# Minibinder edits against a polymerase nucleotidyl transferase domain-containing protein

The target is a polymerase nucleotidyl transferase domain-containing protein from unclassified Euryarchaeota.

Target sequence: MKDLRRIAEDFARRLKAKYGDRIERVVLFGSVARGDHRADSDVDLLVVTEDTSWAFRLRLAEDATECLAREGVYVSAKPVSPEELAGMKGTLFERNVRTEGHVLA

Starting binder: QPERSARRAEFLANMIAFMESLVEIFRSYGFTKSQYERAAEQFMDDLMFILYIKFGDDDDDDDELEEDLEELFAYIRDRFDRNRDARQ

The predicted pose of the binder on its target:
Amino acid sequence: MKDLRRIAEDFARRLKAKYGDRIERVVLFGSVARGDHRADSDVDLLVVTEDTSWAFRLRLAEDATECLAREGVYVSAKPVSPEELAGMKGTLFERNVRTEGHVLA
Amino acid sequence: QPERSARRAEFLANMIAFMESLVEIFRSYGFTKSQYERAAEQFMDDLMFILYIKFGDDDDDDDELEEDLEELFAYIRDRFDRNRDARQ
């Protein structure tokens, strides 16, 4: 059985090592964070970064694709700026990330 | 708003270019049919998240956005299917 928490932690560590200060933090949320995931669940990561350019989104997508090829697990890496995240205050999404999220890096 | 419509159109064009780059990345890894389908669905869901952040609170834009998204997803799904089938 795949250890989705370990995969998420490894992925977050690799992102932080690769991109350094471009990434403010990586937050695990969703079913893996809650512990109610299935073996085929996605790994949901919020990547807090000032760089939400399409070029950076593509680099993160390539990183996720490499993980899918290697581990068979899709990592949904959602880049958001601190400003965009602040604008989501009061939404169900923001509440779920705030209450169930685990900062991994 | 004409400026918001222009930004939405530019955003959708960037999404198409992004998804086409992803198709080439998937091809380089030699994905199976199920890997293609799973990856395509998940990246489309991620892109929907971005669209709702940027454009999801305008009723007039919501109607146009939904129609544009349906066409975009059909186009992208067809491109994924063709690239997967060409490998078969």
């Amino acid at each position: 059985m795949k250890d989705l928490r370990r995969i998420a932690e490894d992925f977050a560590r690799r992102l932080k090592a690769k991109y350094g200060d471009r990434i403010e933090r990586v937050v695990l949320f969703g079913s893996v964070a809650r512990g109610d995931h299935r073996a085929d669940s996605d790994v949901d990561l919020l990547v807090v970064t000032e760089d939400t350019s399409w070029a950076f989104r593509l680099r993160l997508a390539e990183d996720a694709t490499e993980c899918l090829a290697r581990e068979g697990v899709y990592v949904s890496a959602k880049p958001v700026s601190p400003e965009e995240l602040a604008g989501m205050k009061g939404t169900l999404f923001e509440r779920n990330v705030r209450t169930e999220g685990h900062v991994l890096a | 708003q004409p400026e918001r419509s222009a930004r939405r159109a530019e955003f959708l064009a960037n999404m198409i270019a992004f998804m086409e780059s992803l198709v080439e990345i998937f091809r380089s890894y030699g994905f199976t049919k199920s890997q293609y389908e799973r990856a395509a669905e998940q990246f489309m869901d991620d892109l929907m998240f971005i669209l709702y952040i940027k454009f999801g609170d305008d009723d007039d834009d919501d109607d146009e956005l939904e129609e544009d998204l349906e066409e975009l997803f059909a186009y992208i799904r067809d491109r994924f299917d063709r690239n997967r089938d060409a490998r078969q």

All complexes are computed models, and all binding outcomes are predictions drawn from them rather than measurements.

## N14->H + I25->V + F26->E + I50->M

In the starting binder's first helix, N14 touches target W54, I25 touches target L58, E62 and T65, and F26 meets target T65. In the second helix, I50 grazes target R57. When this mutant is modeled, the complex is greatly destabilized. No reliable pose emerges, so the start remains the running best. Shrinking I25 and charging position 26 may both weaken nonpolar packing.

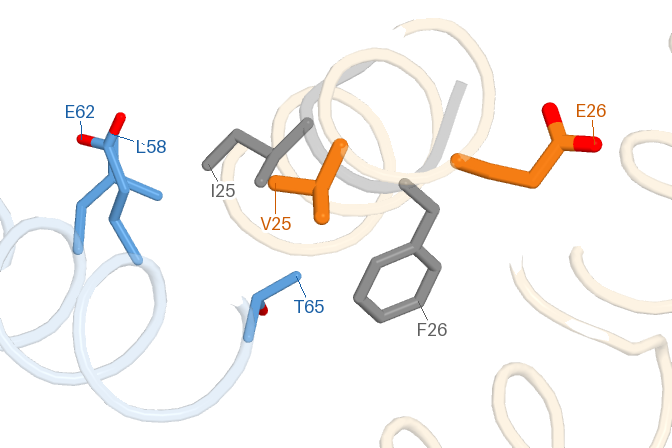
I25->V + F26->E overlaid on the earlier pose near target L58, E62 and T65, with old side chains gray, new ones orange and target residues blue. These views use one predicted model apiece and draw its polar contacts as dashes; some don't hold up in repeat predictions, and the text doesn't count them.

## E10->R + D46->E

Binder E10 has no lasting contact, while D46 hydrogen-bonds to target Y74 and S76 and forms a salt bridge with target K78. The pair likely disfavors complex formation and is dropped. R10 makes no lasting contact either, and E46 keeps the bond to target S76 but loses the other two. That loss may matter, though the charge reversal at position 10 could also contribute.

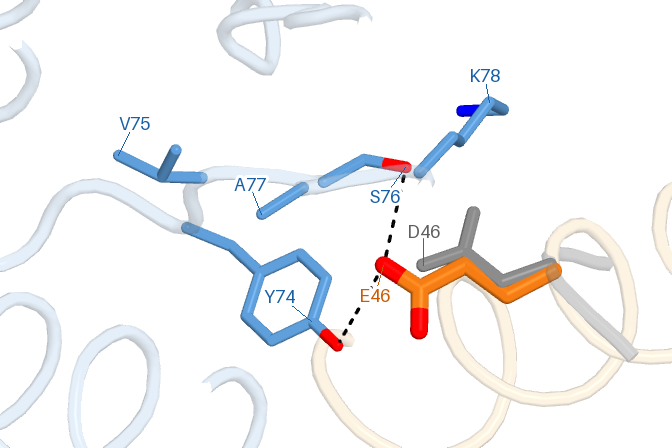
D46->E beside target Y74, S76 and K78.

## M15->N + F43->V

Binder M15 rests against target W54, and F43 against target A61 and Y74. Modeled in complex, the mutant seems a much weaker binder and is discarded. N15 and V43 only skim target W54 and Y74, respectively, suggesting that these shorter side chains leave hydrophobic surface uncovered.

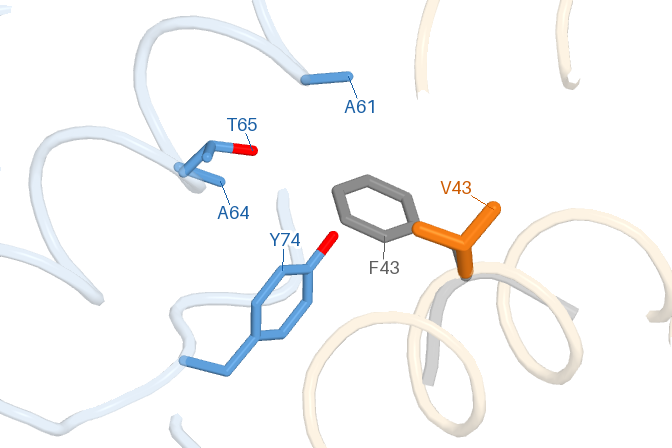
F43->V beside target A61, T65 and Y74.

## F11->W + I50->V

Binder F11 lies against target W54, and I50 grazes target R57. This mutant shows essentially no change in predicted affinity, and the running best stands. W11 and V50 reproduce the old contacts, so the larger ring apparently finds nothing more to grip.

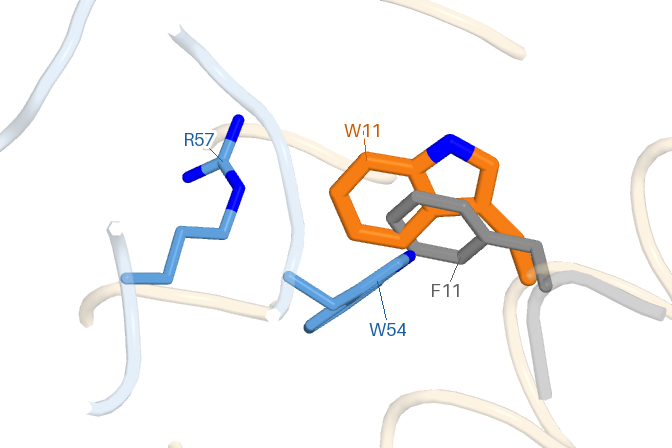
F11->W beside target W54 and R57.

## S21->W + K54->R

Binder S21 touches target L58, and K54 forms a salt bridge with target E84. With both edits modeled, the complex is strongly destabilized, and neither is kept. The binder cannot be placed reliably. Arginine preserves the charge, so crowding by tryptophan is a plausible but unisolated cause.

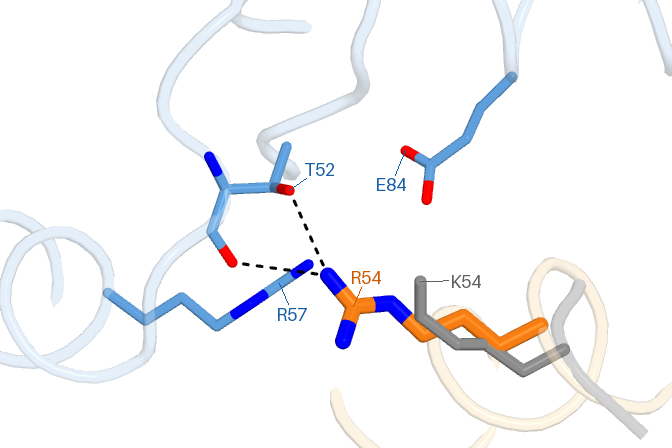
K54->R beside target T52, R57 and E84.

## Y29->M + L47->I

Y29, in the loop between the binder's first two helices, covers target T65, E66 and A69, while L47 meets target W54. These edits likely disfavor complex formation strongly and are dropped. M29 retains only target T65, and I47 scarcely reaches target W54. Losing the broad ring and moving the branch point probably thin both patches.

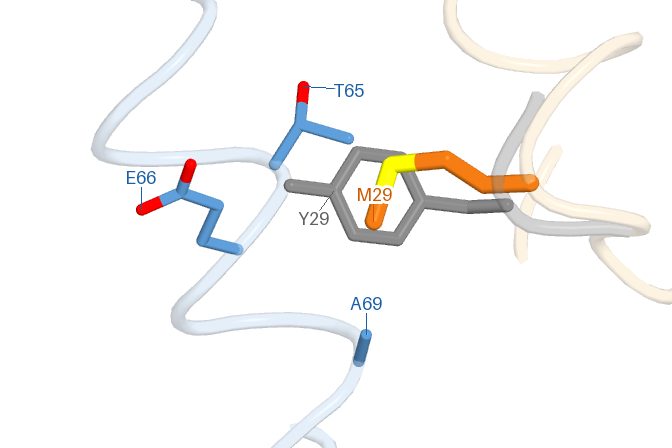
Y29->M beside target T65, E66 and A69.

## L22->A + I25->V + Y29->R + R38->H

Binder L22, I25 and Y29 line the target helix from L58 to A69, L22 only lightly. Binder R38 hydrogen-bonds to the backbone of target D40 and G72 and pairs with target D42. The modeled mutant appears a far weaker binder and is set aside. A22 and V25 reach only target L58, R29 pairs with target E62, and H38 lies against target T65, L68 and Y74. The new salt bridge seemingly cannot offset the lost packing and arginine network.

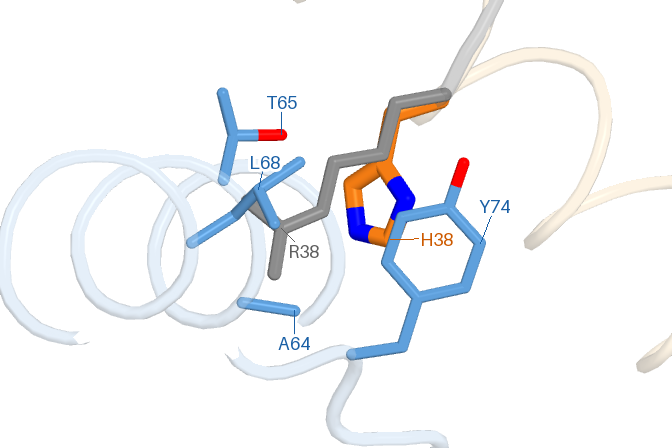
R38->H beside target T65, L68 and Y74, with the old binder overlaid on the new pose.

## I25->R + F31->S

Binder I25 touches target L58, E62 and T65, and the loop residue F31 covers target T65, L68 and A69. The mutant shows a large loss in predicted affinity and is not retained. Its placement is uncertain, but both edits put polar groups where hydrophobic side chains probably shielded the target helix.

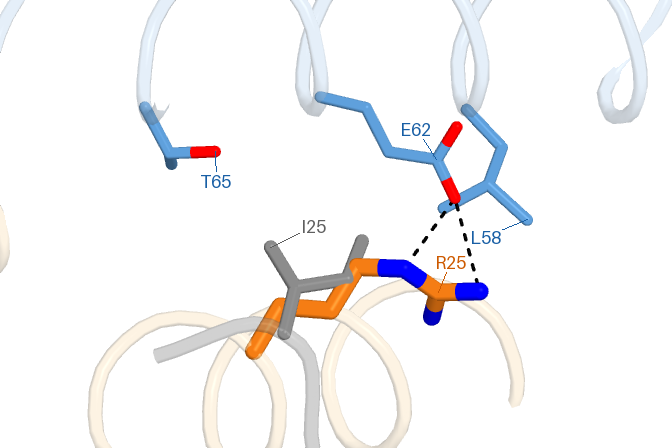
I25->R beside target L58, E62 and T65.

## F18->V + L22->Q

Binder F18 spans target W54, R57, L58 and A61, while L22 brushes target L58, A61 and T65. When these edits are modeled, the complex is destabilized, leaving the running best unchanged. V18 holds only target W54, Q22 remains marginal, and binder F43 and L47 lose target Y74 and W54, respectively. The phenyl ring may help seat both binder helices.

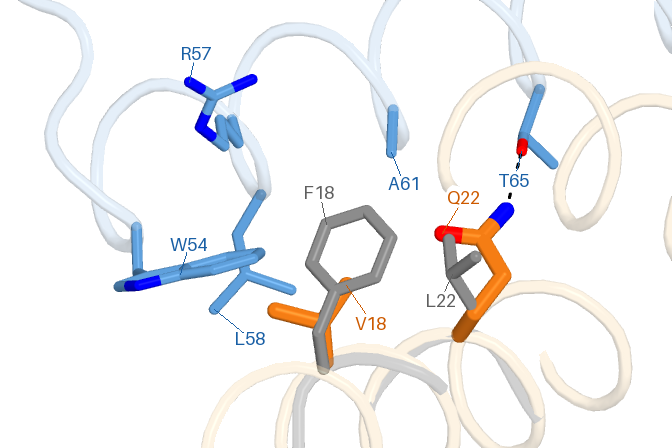
F18->V + L22->Q beside target W54, R57, L58, A61 and T65.

## S21->L + F31->L + D46->E + I53->V

Binder S21 touches target L58, F31 covers target T65, L68 and A69, D46 bonds to target Y74, S76 and K78, and I53 meets target M88. Together the edits likely favor complex formation, and the mutant becomes the running best.

L21 and L31 keep their predecessors' partners, E46 retains the hydrogen bonds without the salt bridge, and V53 adds target E84. Binder Q35 and R38 gain backbone hydrogen bonds to target L68 and S41, respectively, while F18 loses target A61 and F43 disengages. Leucine may cover target L58 better than serine, but no edit is isolated, and D46->E also appeared in a mutant predicted to be weaker.

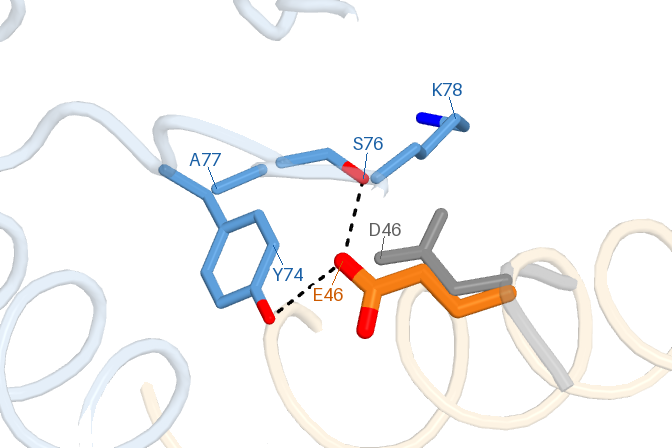
D46->E beside target Y74, S76, A77 and K78.

## F26->P + Q42->N

Binder F26 now only grazes target T65, while Q42 hydrogen-bonds to target D42 and leans on target Y74. Modeled with the target, the mutant seems a stronger binder and becomes the running best.

P26 and N42 keep the same contacts. Binder I25 gains target A61, F43 and E46 settle against target Y74, and K54 no longer sits near the like-charged target R57. Binder Y29 and L31 lose target A69 and T65, respectively. The benefit may come from a subtle reseating of the helices.

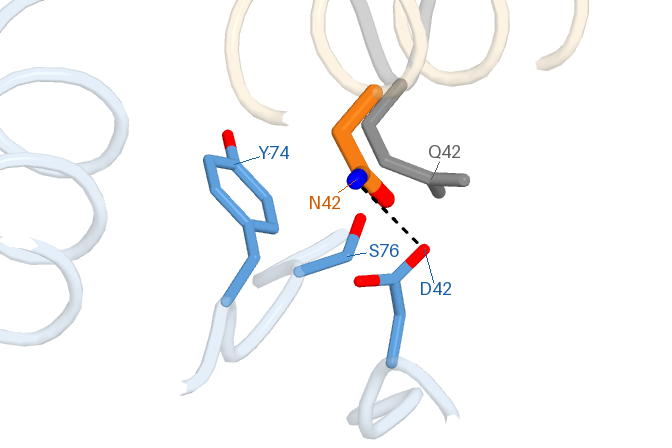
Q42->N beside target D42, Y74 and S76.

## F18->A + V53->L

Binder F18 lies across target W54, R57 and L58, and V53 touches target E84 and M88. The predicted result is a large loss in affinity, and both edits are dropped. No dependable pose is found. Alanine probably leaves a gap where the ring sat, although leucine's effect cannot be separated.

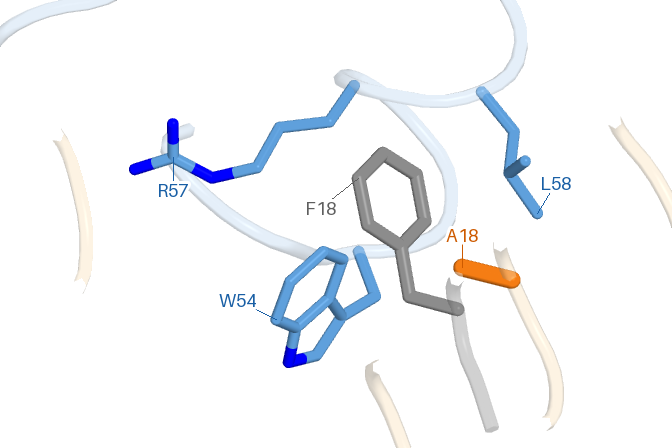
F18->A beside target W54, R57 and L58.

## F18->L + L31->N + E46->L + F49->Y

Binder F18 covers target W54, R57 and L58, and L31 touches target A69. Binder E46 bonds to target Y74 and S76, and F49 meets target L46, K78 and F93. When the mutant is modeled, the complex is severely destabilized, so the running best stands. The pose is unresolved. Leucine cannot supply glutamate's hydrogen bonds, and the new amide and hydroxyl may suit their largely nonpolar surroundings poorly.

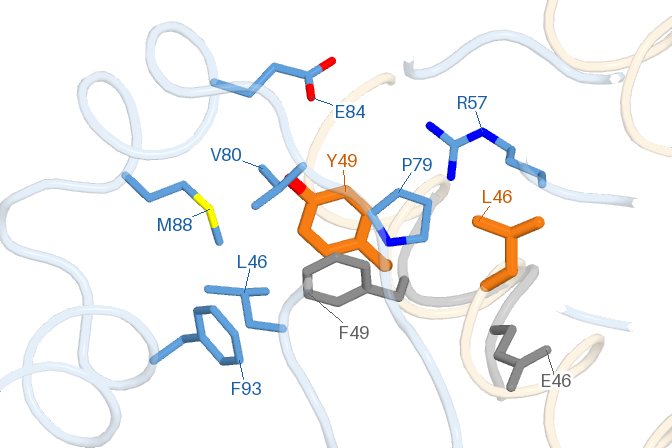
F49->Y + E46->L overlaid on the earlier pose near target L46, R57, V80, M88 and F93.

## F18->L + I25->V + Y29->S + I50->V

Binder F18, I25 and Y29 follow the target helix from W54 to E66, and I50 now rests on target W54 and R57. This combination likely disfavors complex formation strongly and is discarded. It yields no trustworthy placement. Every edit shrinks a side chain, so cumulative loss of packing is plausible, though I50->V was tolerated earlier alongside F11->W.

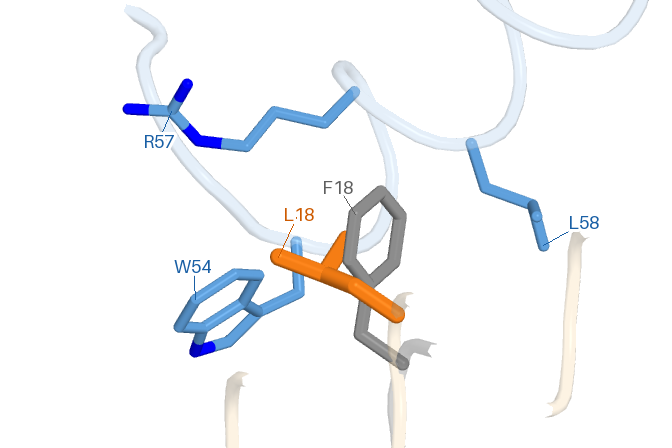
F18->L overlaid on the earlier pose near target W54, R57 and L58.

## F43->M + K54->Q

Binder F43 touches target Y74, and K54 now lacks a lasting partner. The modeled mutant appears a stronger binder and becomes the running best. M43 lightly brushes target A61, T65 and Y74, while Q54 stays unengaged. These contacts do not explain the gain, though a flexible methionine or less positive charge near target R57 might help.

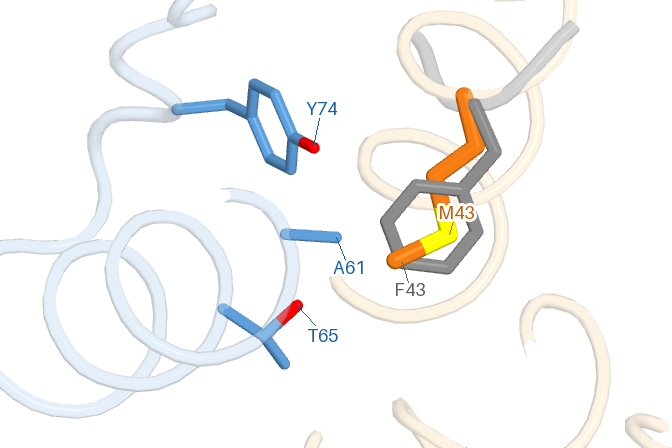
F43->M beside target A61, T65 and Y74.

## F11->L + N14->S + L22->H + I50->T

Binder F11, N14 and I50 surround target W54, with I50 also on target R57, while L22 skims target L58 and A61. This mutant shows a large loss in predicted affinity and is not kept. The contacts persist, H22 engages more closely and T50 adds a hydrogen bond to target R57, so they offer no clear explanation. Burying polar groups at positions 22 and 50 may be costly.

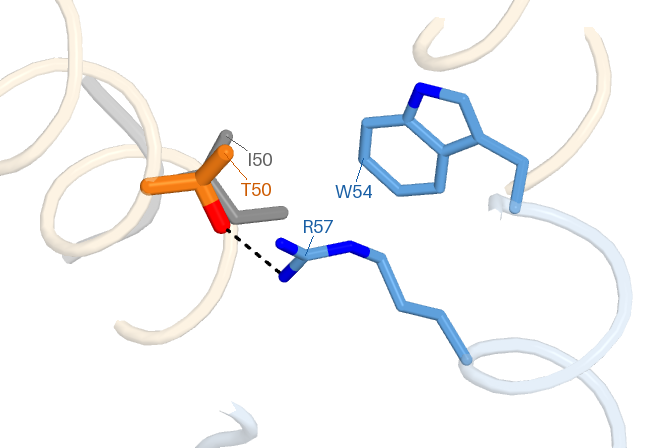
I50->T beside target W54 and R57.

## The final design and what the target favors

The overall best carries S21->L + F26->P + F31->L + Q42->N + F43->M + D46->E + I53->V + K54->Q. It is predicted to bind far better than the start, with a confidently modeled interface.

Final binder: QPERSARRAEFLANMIAFMELLVEIPRSYGLTKSQYERAAENMMDELMFILYVQFGDDDDDDDELEEDLEELFAYIRDRFDRNRDARQ

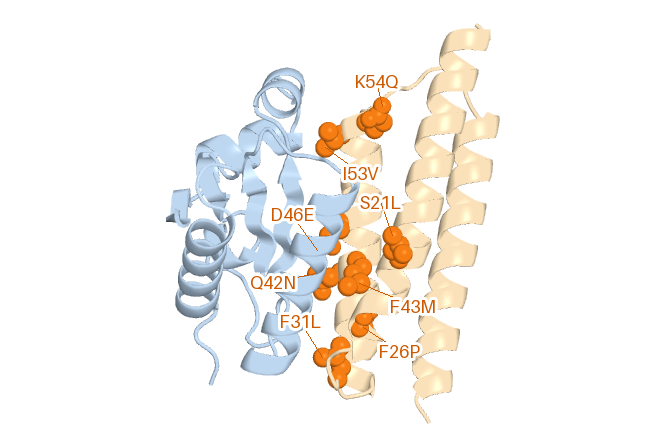
The final complex, with the target pale blue, the binder pale orange and side chains that differ from the start as orange spheres.

The predictions favor broad, mostly hydrophobic coverage of the target helix from W54 to A69. Binder F11, N14, M15, F18 and I50 gather around target W54, and L21, I25, Y29 and L31 continue along the helix. Every mutant replacing F18, I25 or Y29 is predicted to be weaker, although each carries other edits.

Across the target's loops and strands, the models favor polar partners: binder R38 for target D42 and the nearby backbone, N42 for target D42, a carboxylate at position 46 for target Y74 and S76, and D45 for target K78. Binder F49, Y52 and V53 cover the nonpolar patch of target L46, V80, M88 and F93.

The predictions argue against shrinking side chains at binder positions 18, 25 and 29, placing polar ones at 22, 25 or 31, putting tryptophan at 21, and removing the polar groups at 38 or 46. An added salt bridge or hydrogen bond does not appear to make up for lost hydrophobic coverage.